# Antibody mutations at the surface of a plant subtilase-like protein

The target is a subtilase-like protein from flowering plants (Mesangiospermae), and the sequence used may represent a single domain.

Target sequence: MAQKGTSTVGAGDEEARVHIVYTQPPEEEPEAYHVRTLTSVLGSEEAAREALIYSYSAAANGFSAKLTPKQVVDISNQPGVLQVTPSQNLQLH

The binder is an antibody Fv, numbered sequentially along each chain.

Starting design: VH: DVHLQESGPGLVKPSQSLSLTCYVTGYSIISDLELTWIRQFPGNKLEWMGYIGPADVLYYNPSLKNRISITRDTSKNQFFLKLNSVTAEDTASYYCAAYFPKGKEITTYWGQGTTLTVSS VL: QIVLTQSPAIMSASPGEKVTLTCSASSTVSIYGMYWYQQKPGSSPKLWIYSASNLASGVPARFSGSGSGTSYSLTISSLEAEDGASYFCHQTYQTPATFGGGTKLEIK

The two are predicted to dock like this:
């Protein structure tokens, strides 16, 4: 795992960390949309709900979730996903 | 019972900055809240100013983007609004409002508002 | 940004009448992002209807909300004197969130 570019050797590239996923405005109930989007990447609704931290609804289109680096790449390619950024909390390695 | 209350200077001179505080009582984990600053002009028009949500997600109204800052301090149970370079057109009543989803029901809590006058 | 238009700005009606307030959006808004607020003079706005059609806690059953897409309405089935207020539609569907200009409902 030394070959992966995080601050930790081995496990860091596969470790899930909090990200903010910005999306287009949903036409359905926001949390349902967020769970469906995560399910497409994580493989099951159970995994999606475990990874989901918060579904924003009041003025923000998106959600926060724990995602591995590979999952970040995969979810960035999902229809309706505009941007994926690390949570600011991850800057305190 | 959740309660929000705004506090600010009441009067600010043009070109100065205004700073407002939103005090939250009856709820101790404000890092979980979606909080919005809203102002109401003379003539009753409402303007959404900006938003802070969990994980410090921030959105600002583009009309205010270069002048506005929204922050929170979880240890004080407070949210803050700063608006730079004010003019008479910033004279309004300022509100903080929190969205409080509880199950499938949506509740909002608004402060009573605080009036800001920008005058020489 | 999505512009919400409420017209007329002032409406008058008598107790017992059915009143319908309208809100037009410049582009589609999901029902899940459409809200109505009631505001009386000297008070902050109060959530009245959320998700287009759900009454907030404590709102009398004579109120209802409906609509989809670009056309939303708030209806009072039989007007009461206490219903005199300004009513604002509000959308959180697309950032920046916006409010309509409001309709002031005056009781004759």
């Amino acid at each position: 795992m030394a070959q992966k570019g995080t601050s930790t050797v081995g496990a860091g590239d596969e470790e899930a960390r909090v990200h903010i996923v910005y999306t287009q405005p949903p036409e359905e109930e926001p949390e349902a949309y967020h769970v469906r989007t995560l399910t497409s990447v994580l493989g099951s609704e159970e995994a999606a709900r475990e990874a989901l931290i918060y579904s924003y609804s009041a003025a923000a289109n998106g959600f926060s979730a724990k995602l591995t680096p590979k999952q970040v790449v995969d979810i960035s390619n999902q229809p309706g996903v505009l941007q994926v950024t690390p949570s600011q909390n991850l800057q305190l390695h | 019972d959740v309660h929000l209350q705004e506090s600010g200077p009441g009067l600010v001179k043009p070109s100065q900055s205004l700073s407002l505080t939103c005090y939250v009582t009856g709820y101790s984990i404000i890092s979980d809240l979606e909080l919005t600053w809203i102002r109401q002009f003379p003539g009753n028009k409402l303007e959404w100013m900006g938003y802070i949500g969990p994980a410090d997600v921030l959105y600002y109204n583009p009309s205010l983007k270069n002048r506005i800052s929204i922050t929170r301090d979880t240890s004080k149970n407070q949210f803050f609004l700063k608006l730079n370079s004010v003019t008479a057109e910033d004279t309004a009543s300022y509100y903080c409002a929190a969205y409080f989803p509880k199950g499938k029901e949506i509740t909002t809590y608004w402060g009573q508002g605080t009036t800001l006058t920008v005058s020489s | 940004q999505i512009v919400l238009t409420q017209s007329p700005a002032i409406m008058s009606a008598s107790p017992g009448e059915k009143v319908t307030l309208t809100c037009s959006a410049s582009s589609t808004v999901s029902i899940y992002g459409m809200y109505w607020y009631q505001q009386k003079p000297g008070s902050s706005p109060k959530l009245w209807i959320y998700s287009a059609s759900n009454l907030a806690s404590g709102v009398p059953a004579r109120f209802s909300g409906s609509g989809s897409g670009t056309s939303y309405s708030l209806t009072i089935s039989s007007l009461e004197a206490e219903d005199g207020a300004s009513y604002f539609c509000h959308q959180t569907y697309q950032t920046p969130a916006t409010f309509g200009g409001g309709t002031k409902l005056e009781i004759k």

The site comprises target strand residues, including V18, I20, Y22 and Y54, and two loop segments: Y56 to N61, and the acidic stretch from P25 to E29. All structures and binding outcomes here are computed predictions, with no experimental measurement behind them. Each round mutates the parent, the best design up to that point.

## The rim of the interface

Round 1 introduces heavy-chain Y59F in CDR-H2, where the tyrosine rests against target Y22. Predicted binding is unchanged. Phenylalanine keeps that contact and adds target A60, suggesting that the hydroxyl contributes little. The starting design remains the parent.

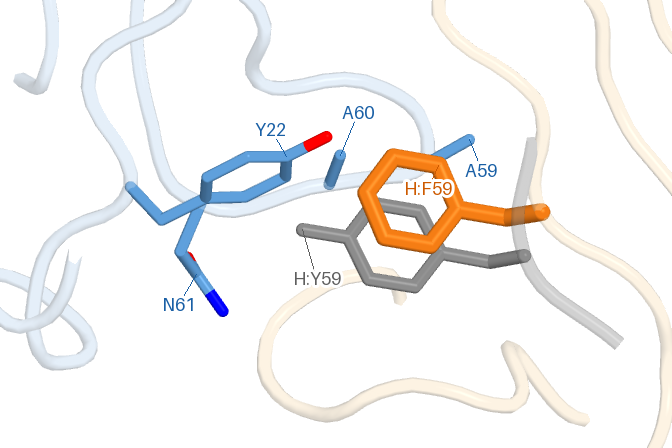
Heavy-chain Y59F near target Y22, A59 and A60, with the old side chain gray, the new one orange and target residues blue. These views use one predicted model apiece and draw its polar contacts as dashes; the description keeps to bonds found in a majority of the models.

Round 2 pairs light-chain Y93R and T95I in CDR-L3. Y93 lies against target P25 and hydrogen-bonds to E27, while T95 has no stable contact. The variant scores level with the parent and is set aside. Arginine retains P25 and forms a salt bridge with E27, plausibly trading one polar interaction for another; I95 stays unengaged.

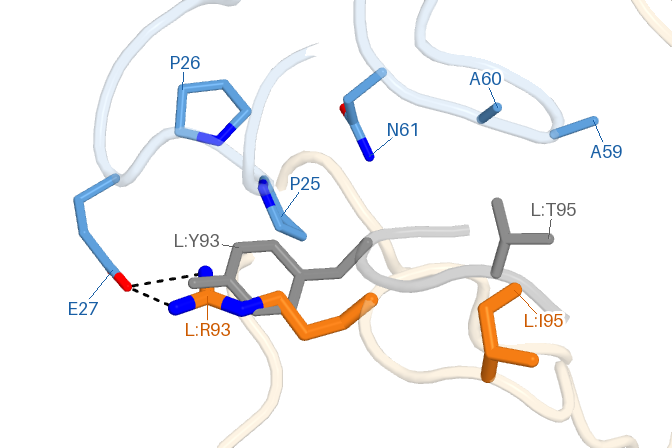
Light-chain Y93R and T95I with target P25, E27 and A59.

Round 3 combines heavy-chain I29N, D32G, G53A and G103E. Of the original residues, only D32 reaches the target, grazing Y54. Predicted affinity holds steady, and the parent stays. The pose shifts and A53 meets target Y56, but the other three positions remain peripheral, which may explain the small effect.

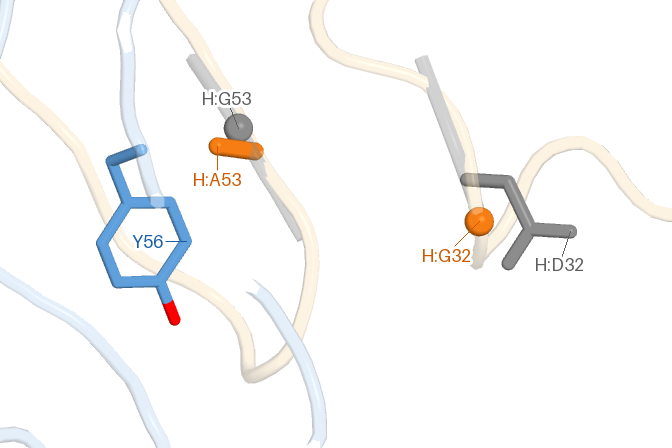
Heavy-chain D32G and G53A beside target Y56.

Round 4 makes heavy-chain D32E, at the light contact with target Y54, and Y99I, where the CDR-H3 tyrosine sits against target A58. There is no predicted gain or loss, so neither is kept. Isoleucine preserves the A58 contact, which apparently needs no aromatic ring. E32 brushes target H93, which heavy-chain I29 now also contacts.

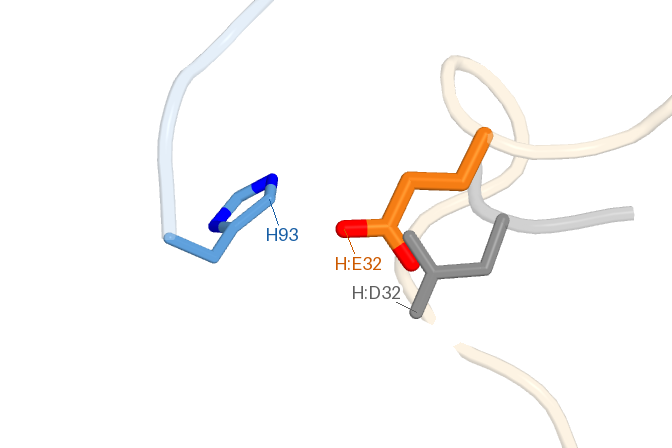
Heavy-chain D32E beside target H93.

## CDR-H2 and the neighboring loops

Round 5 brings heavy-chain Y59L, replacing the ring against target Y22, and T107F, at a CDR-H3 position without steady contact. Predicted binding is much stronger, and this variant becomes the parent. The pose shifts: L59 settles on target A59 and A60, heavy-chain A55 reaches target I20, and heavy-chain Y99 hydrogen-bonds to target S57. Leucine may fit the small alanines more closely. F107 makes no steady contact, but an indirect contribution cannot be excluded.

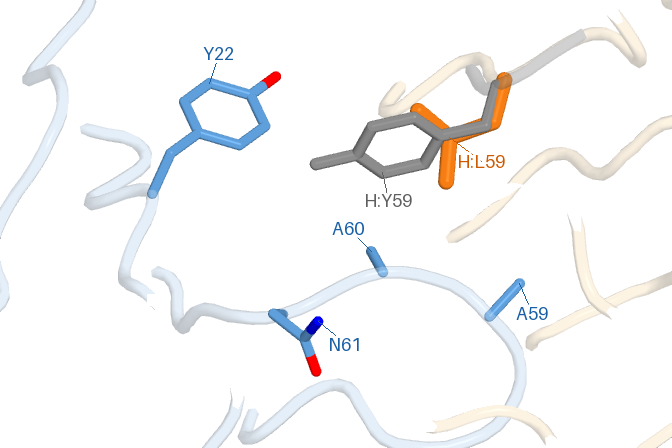
Heavy-chain Y59L with target Y22, A59 and A60.

Round 6 tests heavy-chain A55Y alone, where alanine contacts target I20. Predicted affinity increases, and the mutation is carried forward. Tyrosine spreads over target V18, I20, I53 and S64 and hydrogen-bonds to H93. The larger side chain probably buries hydrophobic surface that alanine leaves open.

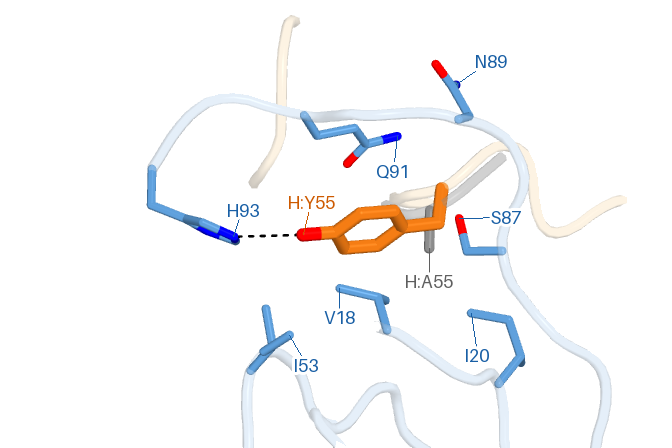
Heavy-chain A55Y with target V18, I20, I53 and H93.

Round 7 joins heavy-chain F100P and light-chain A97L, neither original residue having a stable target contact. The variant is predicted to bind worse and is dropped. L97 reaches target A59, but heavy-chain W48 loses A59 and heavy-chain Y51 loses target A60. Leucine may crowd this region, or proline may distort CDR-H3.

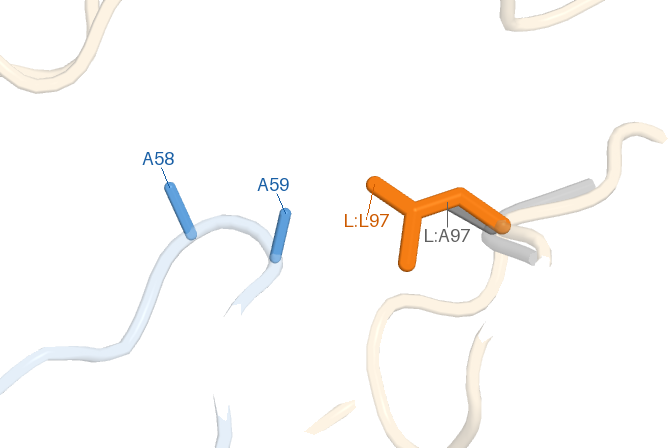
Light-chain A97L beside target A58 and A59.

Round 8 introduces heavy-chain I106G, away from steady contact, and light-chain T95P, where threonine skims target A59. The score is essentially the same, and the parent stands. P95 only brushes target A59 and N61. Heavy-chain F107 gains target A58 while light-chain Y32 loses target P30, changes that may offset each other.

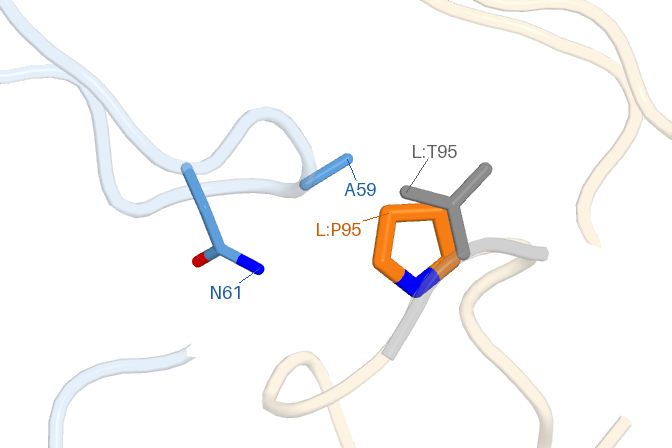
Light-chain T95P near target A59 and N61.

Round 9 makes heavy-chain D32Y and L59H. In this parent, D32 lies against target Y54, and L59 covers target A59 and A60. Predicted binding neither strengthens nor weakens, so both are left behind. Y32 adds target I53, whereas H59 retains only A60; added packing at one position may compensate for less at the other.

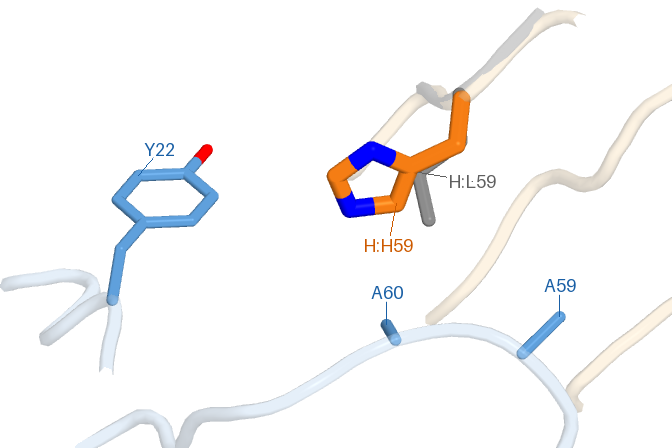
Heavy-chain L59H with target Y22, A59 and A60.

Round 10 combines heavy-chain Y51R, G53L and Y55I with light-chain Y93F. Y51 covers target A58 to A60, G53 grazes target Y56, and Y55 spans the patch around target I20. Y93 contacts target P25 and bonds through its backbone to N61. The result is a large predicted loss, and the variant is discarded. R51 bonds to the A58 backbone but leaves A59 and A60, I55 makes only glancing contacts, and F93 keeps just P25. L53 meets Y56, while heavy-chain E34 loses both Y56 and A58. Disruption around this central loop is a likely cause, though no single mutation can be blamed.

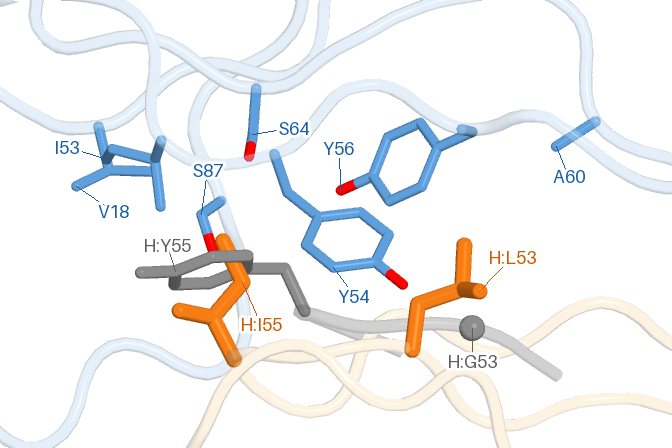
Heavy-chain Y55I and G53L with target V18, I53, Y54 and Y56.

Round 11 applies heavy-chain Y55A and L59F, replacing the tyrosine over target V18, I20 and I53 and the leucine on target A59 and A60. The variant is inferior by the score and is not retained. A55 makes only faint contacts, and F59 exchanges A59 for target Y22. Reversing round 6 probably accounts for at least part of the loss.

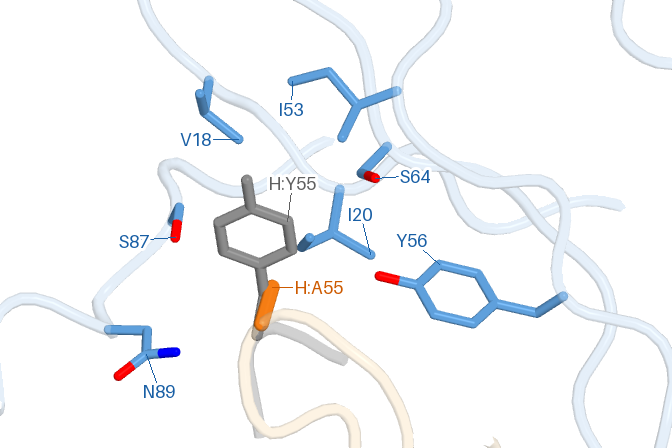
Heavy-chain Y55A with target V18, I20, I53 and Y56.

## CDR-H3 and the contacts around target S57

Round 12 tests heavy-chain P101V, where proline grazes target Y54. Predicted affinity stays about the same, as does the parent. Valine brushes target S57, against which heavy-chain Y99 now packs. Position 101 appears too marginal for this exchange to matter.

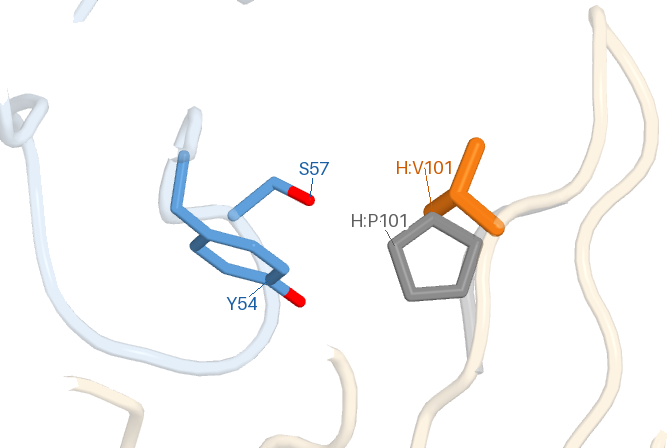
Heavy-chain P101V near target Y54 and S57.

Round 13 combines heavy-chain Y55L, Y99H and P101V with light-chain T95G. Y55 covers the target I20 patch and bonds to H93, Y99 rests on target A58, and P101 and T95 skim target Y54 and A59, respectively. The variant is superior by the score, and all four mutations enter the parent. H99 keeps A58 and hydrogen-bonds to target S57, while V101 and G95 remain marginal. L55 retains only I20, heavy-chain L59 loses target A60, and light-chain Y32 loses target P30. The histidine bond may help, but the contacts do not fully explain the gain, and only P101V has been tested alone, with no clear effect.

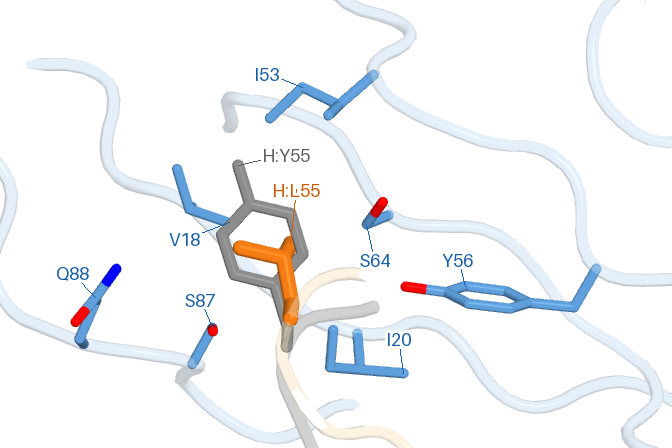
Heavy-chain Y55L with target V18, I20, I53 and Y56.

Round 14 makes heavy-chain Y51H, at the ring covering target A58, A59 and A60. Predicted binding is comparable, and the tyrosine stays. Histidine contacts only A59, so a smaller ring seems sufficient here.

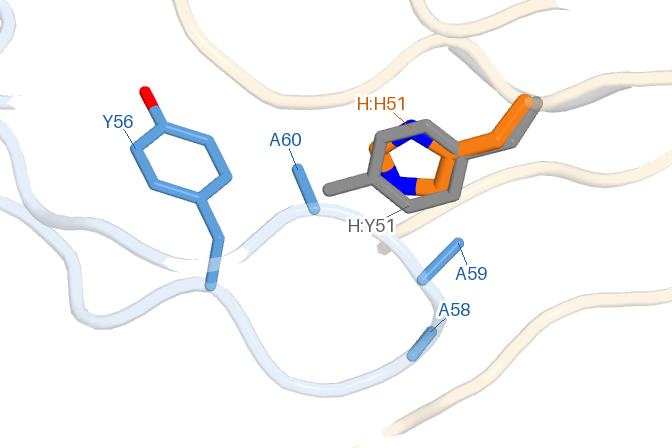
Heavy-chain Y51H with target A58, A59 and A60.

## The light chain and the two target loops

Round 15 introduces heavy-chain S31G, Y51N and P54T with light-chain Y93L. S31 grazes target Y54, Y51 covers target A58 to A60, and P54 sits against target Y54 and Y56. Y93 packs against target P25 and E27 and hydrogen-bonds to E27. Predicted affinity decreases, and the parent is kept. G31 has no steady contact, N51 holds only A59, and T54 keeps its backbone bond to Y56 but no longer packs there. L93 turns from P25 and E27 to target S57, retaining its backbone bond to N61. The lost packing and E27 bond may together explain the decline.

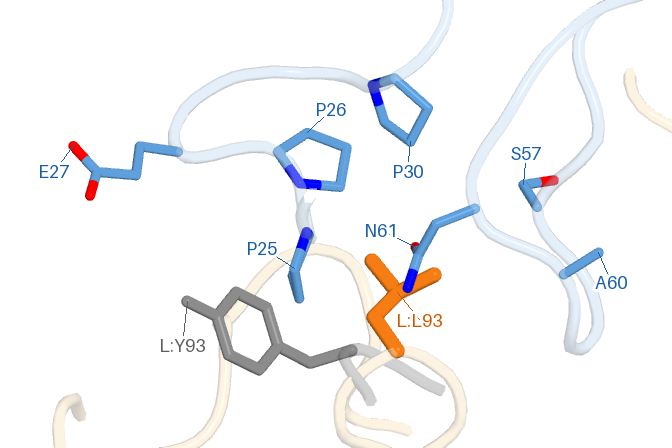
Light-chain Y93L with target P25, E27, S57 and N61.

Round 16 tests light-chain Y32D in CDR-L1, where tyrosine lies against target E28 and E29. Predicted binding is far weaker, so the mutation is rejected. The pose shifts, leaving D32 against target P26. Heavy-chain E34 loses target Y54 and heavy-chain W48 loses target A59, despite new hydrogen bonds elsewhere. Aspartate removes a broad packing surface and is probably repelled by the nearby glutamates.

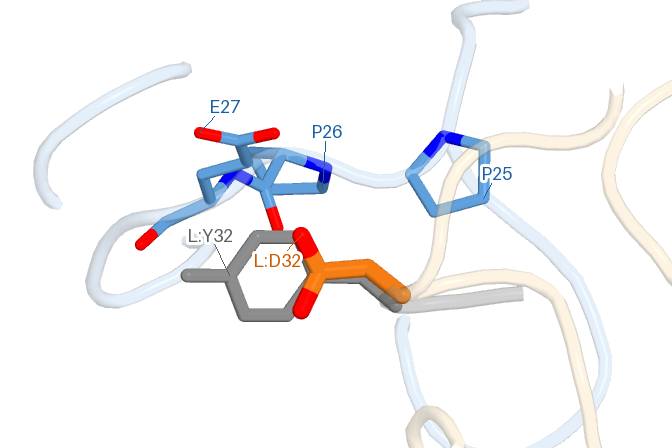
Light-chain Y32D with target P25, P26 and E27, the old binder overlaid on the new pose.

Round 17 makes light-chain G95F, where glycine lightly touches target A59. The variant ties with the parent and is not adopted. Phenylalanine finds no stable contact, although heavy-chain L59 regains target A60. The side chain at position 95 seems to contribute little.

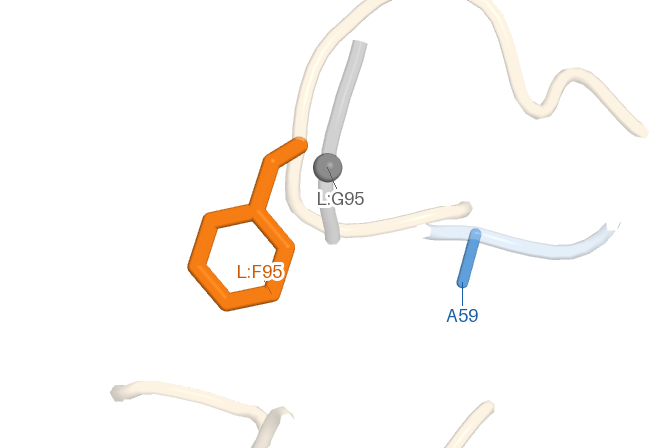
Light-chain G95F near target A59.

Round 18 combines heavy-chain Y51R with light-chain Y32P, Y35M and Y93R. Y51 covers target A58 to A60, Y32 lies on target E28 and E29, Y35 grazes target S57, and Y93 engages target P25, E27 and N61. The variant is predicted to bind far worse and is discarded. Its pose is too uncertain to assign contacts. Removing these tyrosines together plausibly undermines the hold on both target loops.

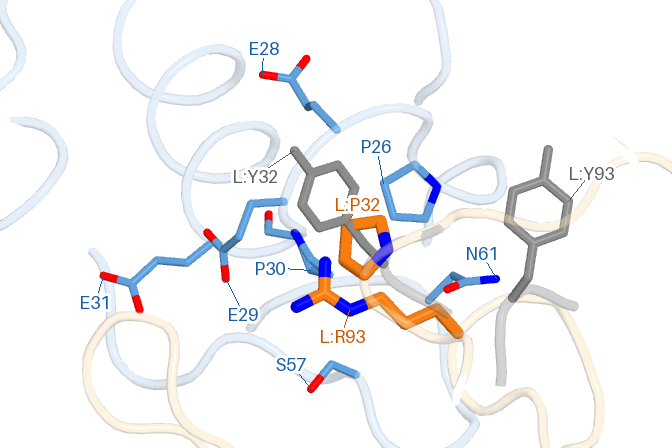
Light-chain Y93R and Y32P with target P26, E28, E29 and N61, the variant overlaid on the parent's pose.

## What the predictions favor at this site

The best design comes from round 13. It carries heavy-chain A55L, Y59L, Y99H, P101V and T107F and light-chain T95G, and is predicted to bind far better than the start, with a confidently modelled interface.

Final design: VH: DVHLQESGPGLVKPSQSLSLTCYVTGYSIISDLELTWIRQFPGNKLEWMGYIGPLDVLLYNPSLKNRISITRDTSKNQFFLKLNSVTAEDTASYYCAAHFVKGKEIFTYWGQGTTLTVSS VL: QIVLTQSPAIMSASPGEKVTLTCSASSTVSIYGMYWYQQKPGSSPKLWIYSASNLASGVPARFSGSGSGTSYSLTISSLEAEDGASYFCHQTYQGPATFGGGTKLEIK

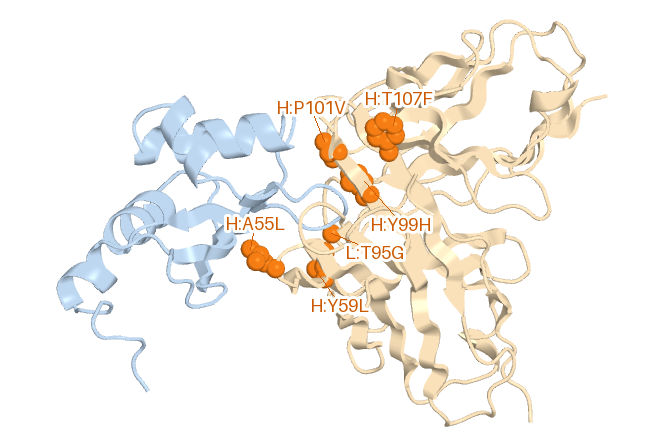
The final complex, with the target pale blue, the binder pale orange and side chains that differ from the start as orange spheres.

The predictions favor close packing around target A58 to A60, supplied by heavy-chain W48, a ring at heavy-chain 51 and leucine at heavy-chain 59. Polar partners complete this center: heavy-chain E34 bonds to target Y54 and the S57 and A58 backbone, while heavy-chain H99 and light-chain T92 bond to S57. Heavy-chain P54 and V57 cover target Y56, and the patch at target I20 suits a substantial side chain at heavy-chain 55, such as tyrosine or leucine.

At the acidic loop, the predictions favor tyrosine at light-chain 32 and a partner for target E27 at light-chain 93, with arginine tolerated there in the starting background. Light-chain 95 and heavy-chain 32 and 101 appear permissive. The clearest thing to avoid is a short acidic residue at light-chain 32. Arginine at heavy-chain 51, alanine at heavy-chain 55, and heavy-chain F100P paired with light-chain A97L also warrant caution, although the evidence against arginine and that pair comes only from combined mutations.